Nanobody against the bacterial ribonuclease VapC: what each edit does at the interface

The surface this binder covers is mostly helical and chemically mixed. Target residues L13, A17, V28, L64, W67, L72, A75 and F76 give it greasy patches. R14, R18, R25 and R63 add positive charge, E70 and D74 add negative charge, and Q71 sits among them as a polar contact point. The target is ribonuclease VapC, a bacterial protein of the family that forms the toxin half of toxin–antitoxin pairs. The sequence used may be a single domain of it.

Target, VapC: MSFLLDTNVVSELRKPARRADPHVRSWVASRRPSDLYLSVITILEVERGIASLDRRDHIQAQRLQSWLDEQLLDAFAGRILPIDLAAARRAARLHVPDPRPERDALIAATATVNGLTVVTRNTRDFAVLGVAVVNPWESTPR

The binder is a nanobody, a single antibody domain that reaches its target mainly through three loops, CDR1, CDR2 and CDR3. Residues are numbered straight along each chain as shown, not by an antibody scheme.

Starting nanobody: DVQLQASGGGSVQAGGSLRLSCVASQNIEDIWSVGWYRQVPGSQRERVALINILGIKYAGSVEGRFTISRDNAKNSIYLQMNNLKPEDSAVYYCRASDGESYWGQGTQVTVSS

Folding the sequences together gives this model.
Amino acid sequence: MSFLLDTNVVSELRKPARRADPHVRSWVASRRPSDLYLSVITILEVERGIASLDRRDHIQAQRLQSWLDEQLLDAFAGRILPIDLAAARRAARLHVPDPRPERDALIAATATVNGLTVVTRNTRDFAVLGVAVVNPWESTPR
Amino acid sequence: DVQLQASGGGSVQAGGSLRLSCVASQNIEDIWSVGWYRQVPGSQRERVALINILGIKYAGSVEGRFTISRDNAKNSIYLQMNNLKPEDSAVYYCRASDGESYWGQGTQVTVSS
């Protein structure tokens, strides 16, 4: 079974181990890295956060940039999924009958077209989009 | 903030083994990523082995011969190097990262034919 990690999971994994939720860390640790994927939307969100931080705290922004470039991108090399034509077409349909946040639709569509389960704290936001969802904050360690 | 002290280097014949140790000045349990790098004079520092929450990675040239581990209770990071080759000769550096890099001073490994 393969998984698409939402940005809130990635943010949790960036935290030092003692500050991170132990259920999330255990859930991720119990998986093979080859089963874990990211969306380019997560990369967009992380980069946007770094750019925003850089306006008020350049040193911390540089630290986060190094983490993204040296740790996150390396760890997920080959497993960062684009928004391709199939995902874009699927995402468009998710806005009917009820418009949804664009990021949620794009992430859900990416998961659907690639046969992935979305891993997120925001299970309700994704369940209404018809994708399989796991909340690692509520997981029981194996 | 984190100070790292690497040790365990030395001279060995090809085919031999060494175990490098890196002791941190403070608790490394909260450090997201730890690893070993090596450098030959005049060359760029290269990553040898890395541990993070997503797994362990090795340089292709050392996979199957080297094993990285960490012992959070001892604030230590280790590199077991087996079946050493002359091309493994370098200064070895440990690294810890929480978004900022902390480097050890290095320990020399020399492998003779």
């Amino acid at each position: 079974m393969s998984f698409l990690l939402d940005t809130n999971v990635v943010s949790e994994l960036r935290k030092p181990a003692r500050r991170a939720d132990p259920h999330v860390r255990s859930w991720v640790a119990s998986r093979r890295p080859s089963d874990l994927y990211l969306s380019v939307i997560t990369i967009l969100e992380v980069e946007r956060g770094i750019a925003s931080l850089d306006r008020r705290d350049h040193i911390q922004a540089q630290r986060l940039q190094s983490w993204l470039d040296e740790q996150l991108l390396d760890a997920f090399a080959g497993r960062i999924l684009p928004i391709d034509l199939a995902a874009a077409r699927r995402a468009a349909r998710l806005h009917v009958p009820d418009p949804r946040p664009e990021r949620d639709a794009l992430i859900a569509a990416t998961a659907t077209v690639n046969g992935l389960t979305v891993v997120t704290r925001n299970t309700r936001d994704f369940a209404v989009l018809g994708v399989a969802v796991v909340n690692p904050w509520e997981s029981t360690p194996r | 903030d984190v100070q790292l002290q690497a040790s365990g280097g030395g001279s060995v014949q090809a085919g031999g083994s060494l175990r490098l140790s890196c002791v941190a000045s403070q608790n490394i349990e909260d450090i997201w990523s730890v690893g070993w790098y090596r450098q030959v004079p005049g060359s760029q520092r290269e990553r040898v082995a890395l541990i993070n929450i997503l797994g362990i990675k090795y340089a292709g040239s050392v996979e199957g011969r080297f094993t990285i581990s960490r012992d959070n209770a001892k604030n230590s990071i280790y590199l077991q190097m087996n079946n050493l080759k002359p091309e493994d000769s370098a200064v070895y550096y440990c690294r810890a990262s929480d978004g900022e890099s902390y480097w050890g001073q290095g320990t020399q490994v020399t492998v003779s034919s």

All structures and outcomes here are computed, not measured, so real binding could turn out differently.

In the starting model, CDR1 supplies D30, which pairs with target R18, W32, which lies on W67 and Q71, and S33, which hydrogen-bonds to Q71. CDR2 supplies I53 on L13, L54 on A75 and F76, and K57, which forms a salt bridge with D74. Framework residue R47 also pairs with D74. In CDR3, R95 pairs with E70 and E100 with R63. Each round below edits the baseline, meaning the best design so far.

1. Against the target, the R95Y variant is predicted to perform on par with the baseline, which stays as it was. R95 is at the start of CDR3, where its positive charge pairs with target E70. Y95 gives up that salt bridge and only brushes Q71. Elsewhere, binder I53 gains packing on L72, while E100 loses its contact with R63. The likely reading is that small gains and losses cancel out.

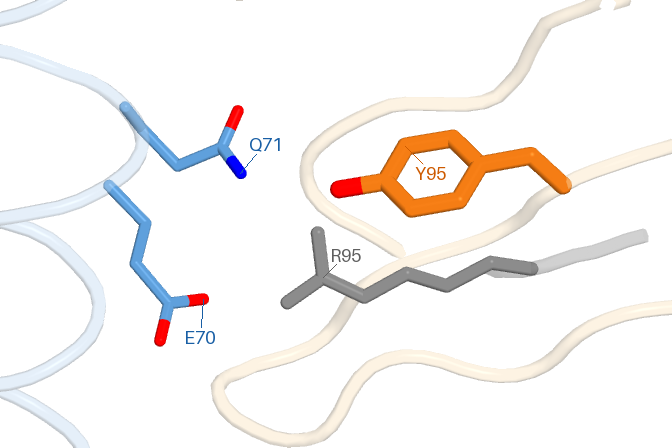
Close-up of R95Y, with the old side chain in gray, the new one in orange, and target residues E70 and Q71 in blue. In every panel, a dashed line is a polar contact in that particular model; the discussion ignores those that don't recur across predictions.

2. Variant W32Y, predicted target affinity versus the baseline: lower. The baseline is kept. W32 is in CDR1, where its side chain hydrogen-bonds to the backbone of target L13 and its broad ring lies on W67 and Q71. With Y32 the model settles on no reliable pose, so there are no new contacts to compare. Tyrosine is also aromatic and can also hydrogen-bond, so the contacts alone don't explain the drop.

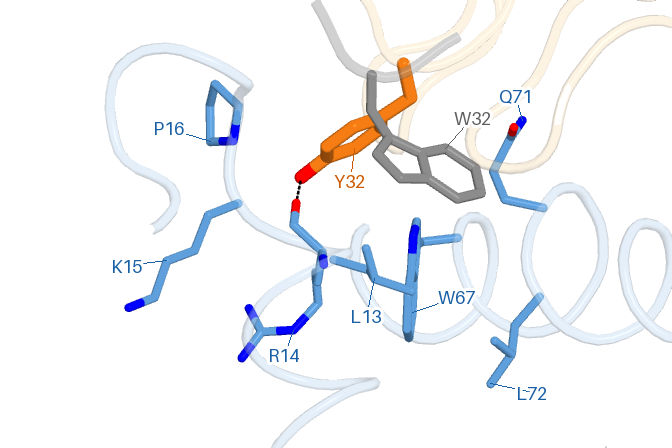
Close-up of W32Y, with target residues including L13, W67 and Q71.

3. Logged for substitution S97T: predicted to underperform the baseline, which carries on unchanged. S97 is in the middle of CDR3 and makes only light contact with target Q71. Threonine keeps the hydroxyl and adds a methyl group, yet the variant has no trustworthy pose. Since the polar group is still there, the extra bulk is the more plausible problem, though that is an inference.

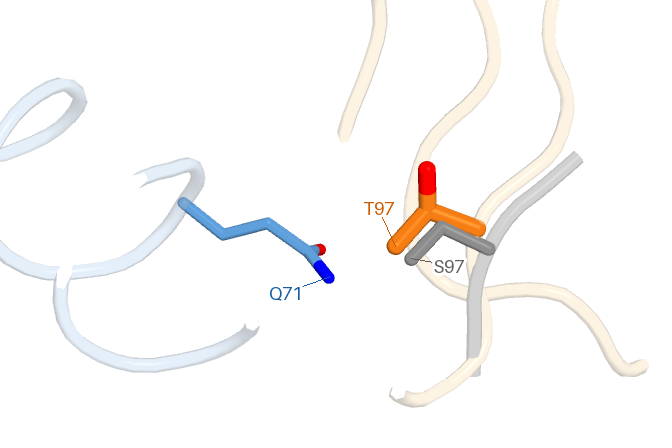
Close-up of S97T, with target residue Q71.

4. Scoring S97A/G99M suggests better binding to the target, as a prediction, so both edits carry forward. Both positions are in CDR3. A97 keeps the light touch on Q71 that S97 had. G99 has no side chain and only grazes R63, S66 and W67, whereas M99 packs against R63 and L64. Binder W32 also gains packing on L13. A long, flexible, greasy side chain plausibly suits this spot, but the two edits arrive together and this round can't divide the credit.

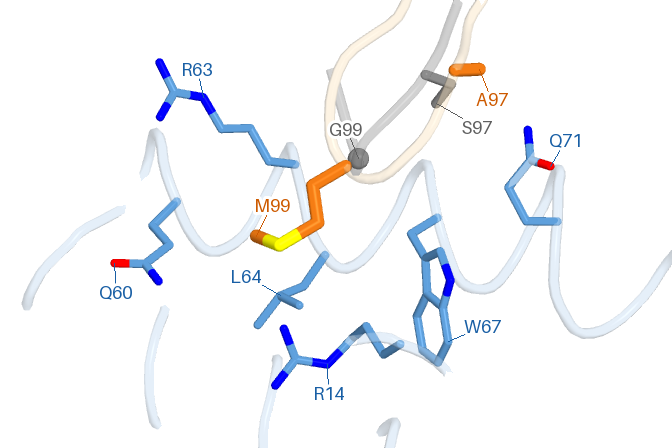
Close-up of S97A/G99M, with target residues including R63, L64 and Q71.

5. Against the target, the S33V variant is predicted to perform far worse than the baseline, which stays. S33 is at the end of CDR1 and hydrogen-bonds to target Q71. Valine is close to serine in size, but its side chain can't hydrogen-bond. The model finds no dependable pose for the variant, so the loss can't be traced contact by contact. Losing the polar partner for Q71 is the likely cause.

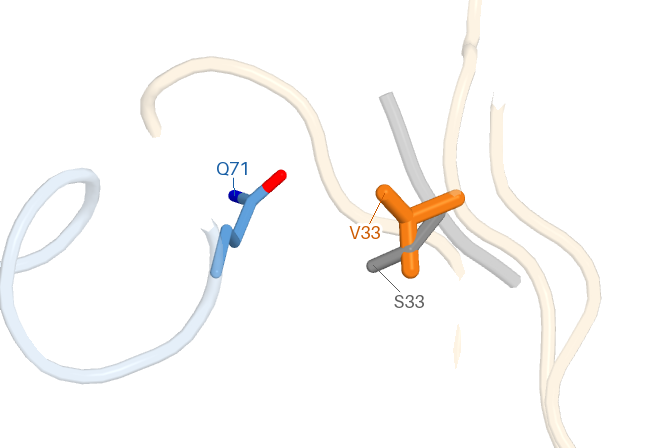
Close-up of S33V, with target residue Q71.

6. Variant R95Y, predicted target affinity versus the baseline: higher. Y95 carries forward. This is the edit from round 1, now made beside A97 and M99. R95 again starts out paired with target E70, but this time Y95 forms a hydrogen bond with Q71 instead of just brushing it. E100 loses its packing on R63. The new hydrogen bond probably helps make up for the lost salt bridge, and the changed neighbors in CDR3 may be what allows it.

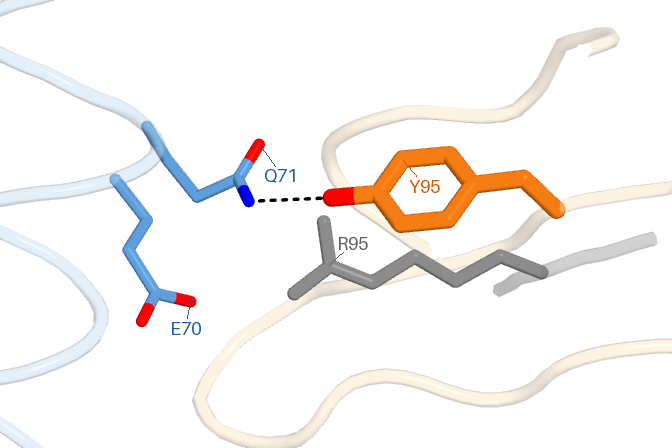
Close-up of R95Y in the updated baseline, with target residues E70 and Q71.

7. Logged for substitution M99S: predicted to underperform the baseline by a wide margin, so M99 stays. In the baseline, M99 in CDR3 packs on target R63 and L64. Serine is short and polar, and the model no longer gives a pose that can be relied on. The simplest inference is that serine is too small to cover those two residues. This round tests position 99 alone, and it supports methionine over serine there.

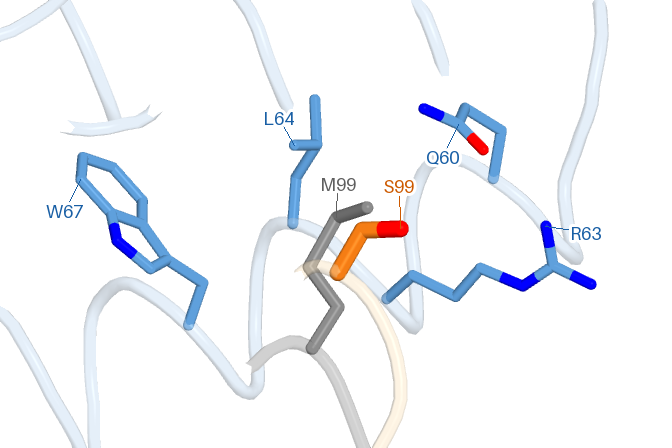
Close-up of M99S, with target residues including R63 and L64.

8. Scoring Y95H/D98L suggests much poorer binding to the target, again as a prediction, and neither edit is kept. Both residues are in CDR3. Y95 hydrogen-bonds to target Q71, while D98 lightly touches W67 and Q71. The variant has no clear pose, so the fate of either contact is unknown. Histidine may not replace tyrosine's bond to Q71, but leucine could equally be at fault, and the pair can't be separated.

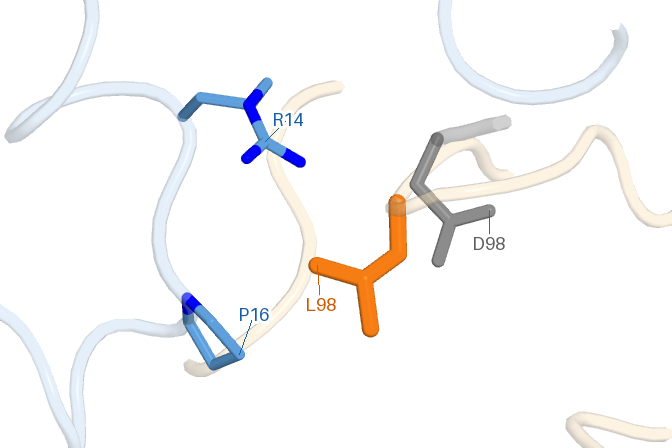
Close-up of D98L from the Y95H/D98L pair, with target residues R14 and P16.

9. Against the target, the N27E/D98K variant is predicted to perform far worse than the baseline, which is unchanged. N27 is in CDR1 and has no steady contact with the target. D98 in CDR3 has its light touches on W67 and Q71. No believable pose comes out for the variant. Lysine is much longer than aspartate and may be hard to fit at a lightly touching position, but E27 came with it and could share the blame.

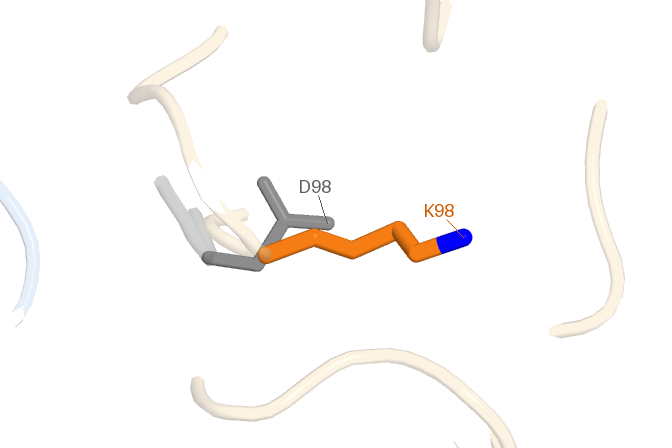
Close-up of D98K from the N27E/D98K pair, with no target residue close enough to be drawn.

10. Variant D98S, predicted target affinity versus the baseline: higher. S98 carries forward. The direct contacts at this CDR3 position don't change: S98 lightly touches target W67 and Q71, just as D98 did. The difference shows up three residues along, where binder S101 gains a hydrogen bond to E70. A smaller, uncharged side chain at 98 may let the loop settle in a way that favors this bond.

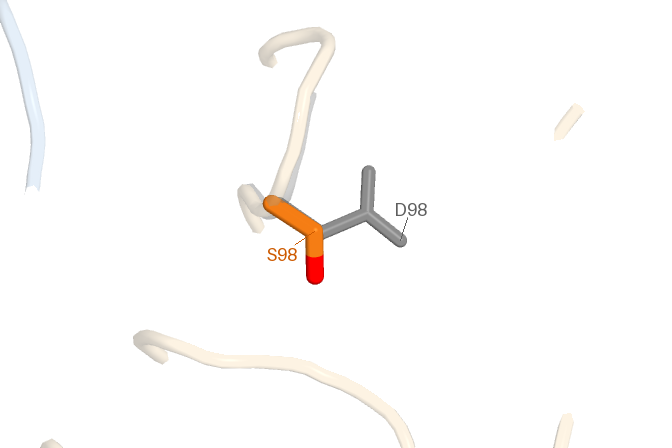
Close-up of D98S, with no target residue close enough to be drawn.

11. Logged for substitution set A97P/E100Q: predicted to fall far short of the baseline, which holds. A97 in CDR3 rests lightly near target Q71, and E100, further along the loop, packs on R63 and forms a salt bridge with it. Glutamine is about the same size as glutamate but has no charge, so it can't keep that salt bridge. Proline stiffens the backbone and may also do harm. With no solid pose and two edits at once, their shares stay unknown.

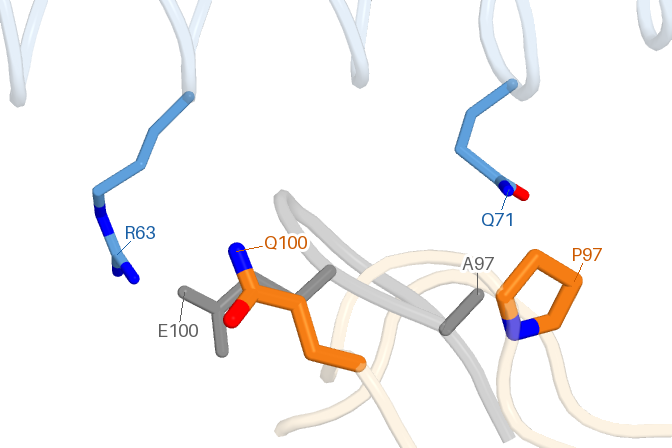
Close-up of A97P/E100Q, with the variant laid onto the earlier design's pose and target residues R63 and Q71.

12. Scoring I53V suggests better binding to the target, as a prediction, and V53 carries forward. I53 is in CDR2 and packs on target L13. Valine is one carbon shorter and only skims L13, R25 and V28. Meanwhile E29 in CDR1 gains packing on A17. The contact at 53 itself gets thinner, so it doesn't explain the gain. The shorter side chain may let CDR1 sit better, but that is only a guess.

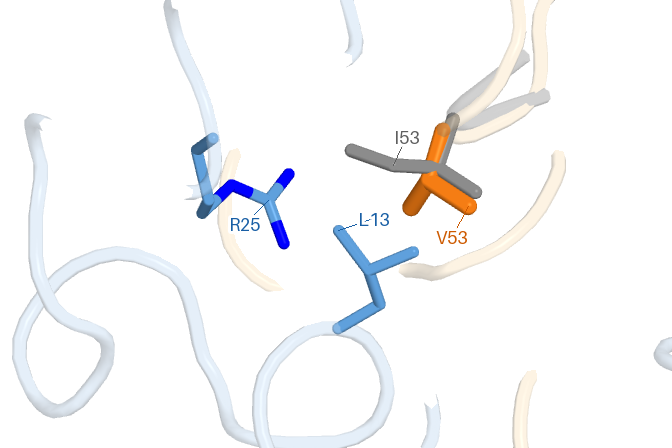
Close-up of I53V, with target residues L13 and R25.

13. Against the target, the S98D variant is predicted to perform worse than the baseline, so S98 stays. This edit undoes round 10, now with V53 in place. D98 touches target W67 and Q71 as lightly as S98 does, but S101 loses its hydrogen bond to E70. The two rounds agree: serine is preferred over aspartate at 98, and the visible difference is at S101. The effect of residue 98 is therefore probably indirect.

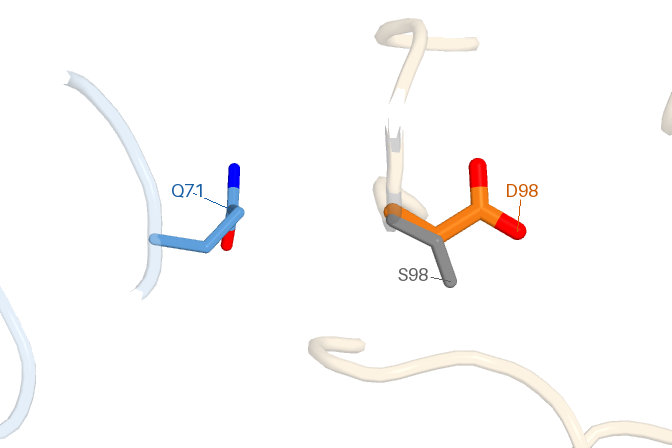
Close-up of S98D, with target residue Q71.

14. Variant D30I, predicted target affinity versus the baseline: far lower. D30 stays. This CDR1 residue packs on target P16, its side chain hydrogen-bonds to the backbone of A17 and R18, and it forms a salt bridge with R18. Isoleucine has neither the charge nor the polar atoms for those bonds. The variant's pose is too uncertain to read, but the lost charge pairing is a likely reason for the drop.

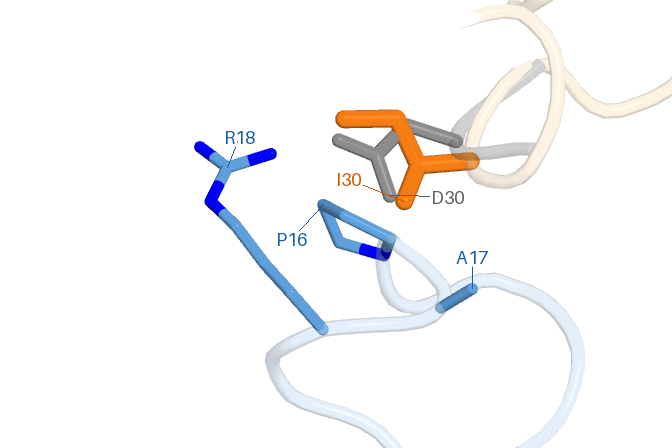
Close-up of D30I, with the variant laid onto the earlier design's pose and target residues P16, A17 and R18.

15. Logged for substitution I28T: predicted to underperform the baseline by a large margin, so I28 stays. I28 is in CDR1 and makes no steady contact with the target, so the interface doesn't explain the result. The variant's pose is unreliable too. Threonine is smaller and more polar than isoleucine, and one possibility is that I28 helps hold the loop in shape from within the binder.

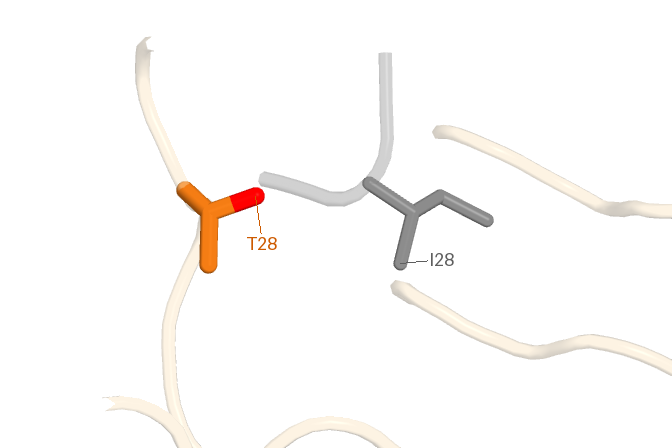
Close-up of I28T, with the variant laid onto the earlier design's pose and no target residue close enough to be drawn.

16. Scoring W32F/S98D suggests much poorer binding to the target, as a prediction, and neither edit is kept. By now W32 in CDR1 packs on target L13, R14, W67, Q71 and L72. F32 keeps only W67 and Q71, consistent with its smaller ring. D98 in CDR3 touches W67 and Q71 lightly, as S98 does. S98D was already predicted to hurt by itself in round 13, so this pair can't show what F32 does alone.

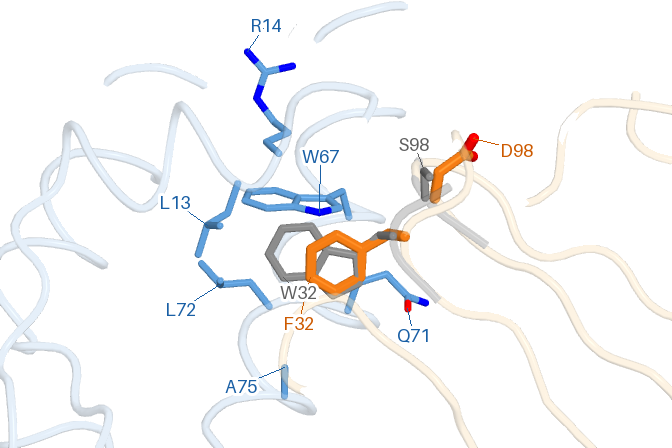
Close-up of W32F/S98D, with target residues including L13, W67 and Q71.

17. Against the target, the I31F/W32F variant is predicted to perform better than the baseline, and both edits carry forward. The two are neighbors in CDR1. Position 31 has no steady target contact before or after. F32 gives up L13, R14 and L72, keeps W67 and Q71, and adds A75. E29 swaps its packing on A17 for a backbone-to-backbone hydrogen bond with it, while D30 loses its bond to the A17 backbone. F31 may help reposition the loop, but neither edit is tested alone.

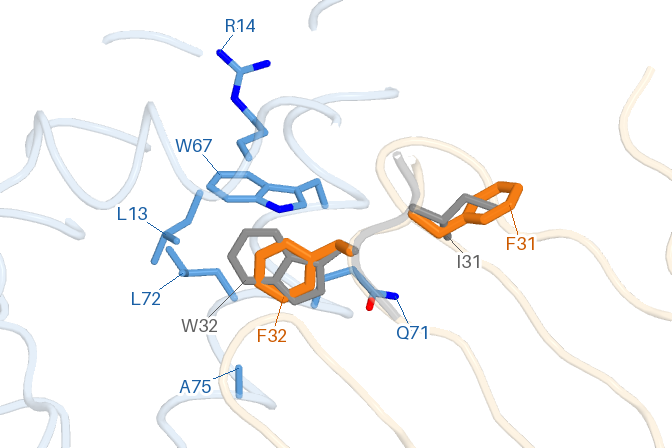
Close-up of I31F/W32F, with target residues including W67, Q71 and A75.

18. Variant D30L, predicted target affinity versus the baseline: far lower. D30 stays. D30 packs on target P16 and forms a salt bridge with R18. L30 packs on A17 and R25 instead, and its backbone hydrogen-bonds to R25. M99 gains packing on R14, but E29 loses its backbone bond to A17. These new contacts don't appear to make up for the lost charge pairing with R18.

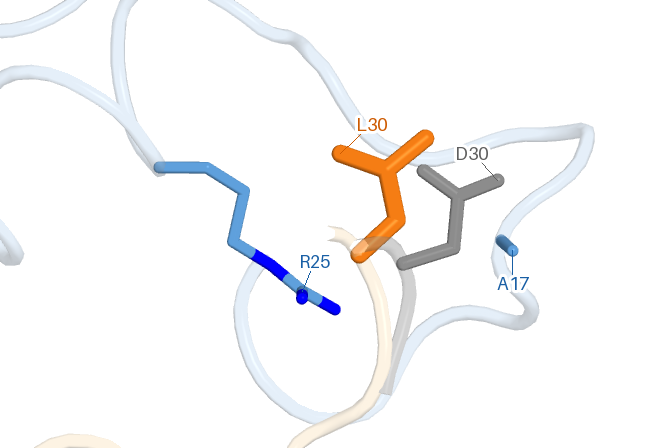
Close-up of D30L, with the old binder laid onto the new pose and target residues A17 and R25.

The best design overall is the one from round 17. It differs from the start by I31F, W32F, I53V, R95Y, S97A, D98S and G99M, and it is predicted to bind far better than the starting nanobody.

Final nanobody: DVQLQASGGGSVQAGGSLRLSCVASQNIEDFFSVGWYRQVPGSQRERVALINVLGIKYAGSVEGRFTISRDNAKNSIYLQMNNLKPEDSAVYYCYAASMESYWGQGTQVTVSS

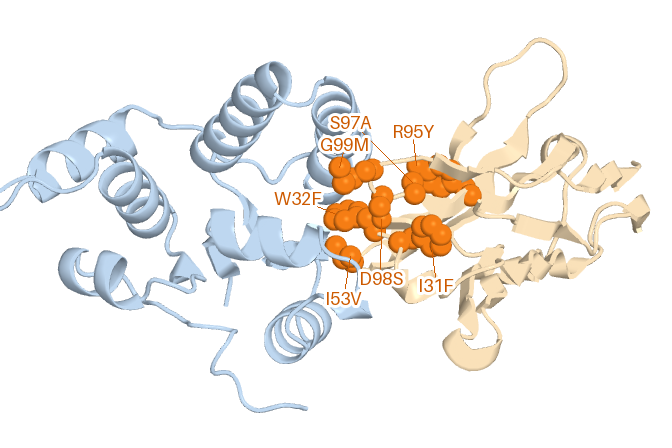
The whole final complex, with the target in pale blue, the binder in pale orange, and the side chains that differ from the start as orange spheres.

What does this target want from a binder? The predictions favor matching its charges first. An acid at binder position 30 faces R18, and both greasy replacements there, I and L, are predicted to be far worse. E100 plays the same role for R63, although its only test came paired with A97P. R47 and K57 both pair with D74 in the final model and were never edited, so their value is inferred from contacts alone.

Q71 wants polar partners. S33 provides one, and valine there is predicted to be much worse. Y95 provides another, though its benefit appeared only once A97 and M99 were in place.

The greasy patches want side chains of the right shape, not simply the largest. M99 covers R63 and L64, and serine is not predicted to stand in for it. F32 lies on W67, Q71 and A75, but its gain came together with F31, and Y32 fared worse in the original loop. L54 packs on P33, A75 and F76 and was never tested. At 53, the slimmer valine is favored over isoleucine.

Positions 97 and 98 seem to want small side chains. Threonine at 97 and aspartate at 98 are both predicted to hurt, while the failures of P97, L98 and K98 all came in pairs and count for less. Finally, avoid treating residues without target contacts as free to change: I28 touches nothing steadily, yet swapping it for threonine is predicted to cost a great deal.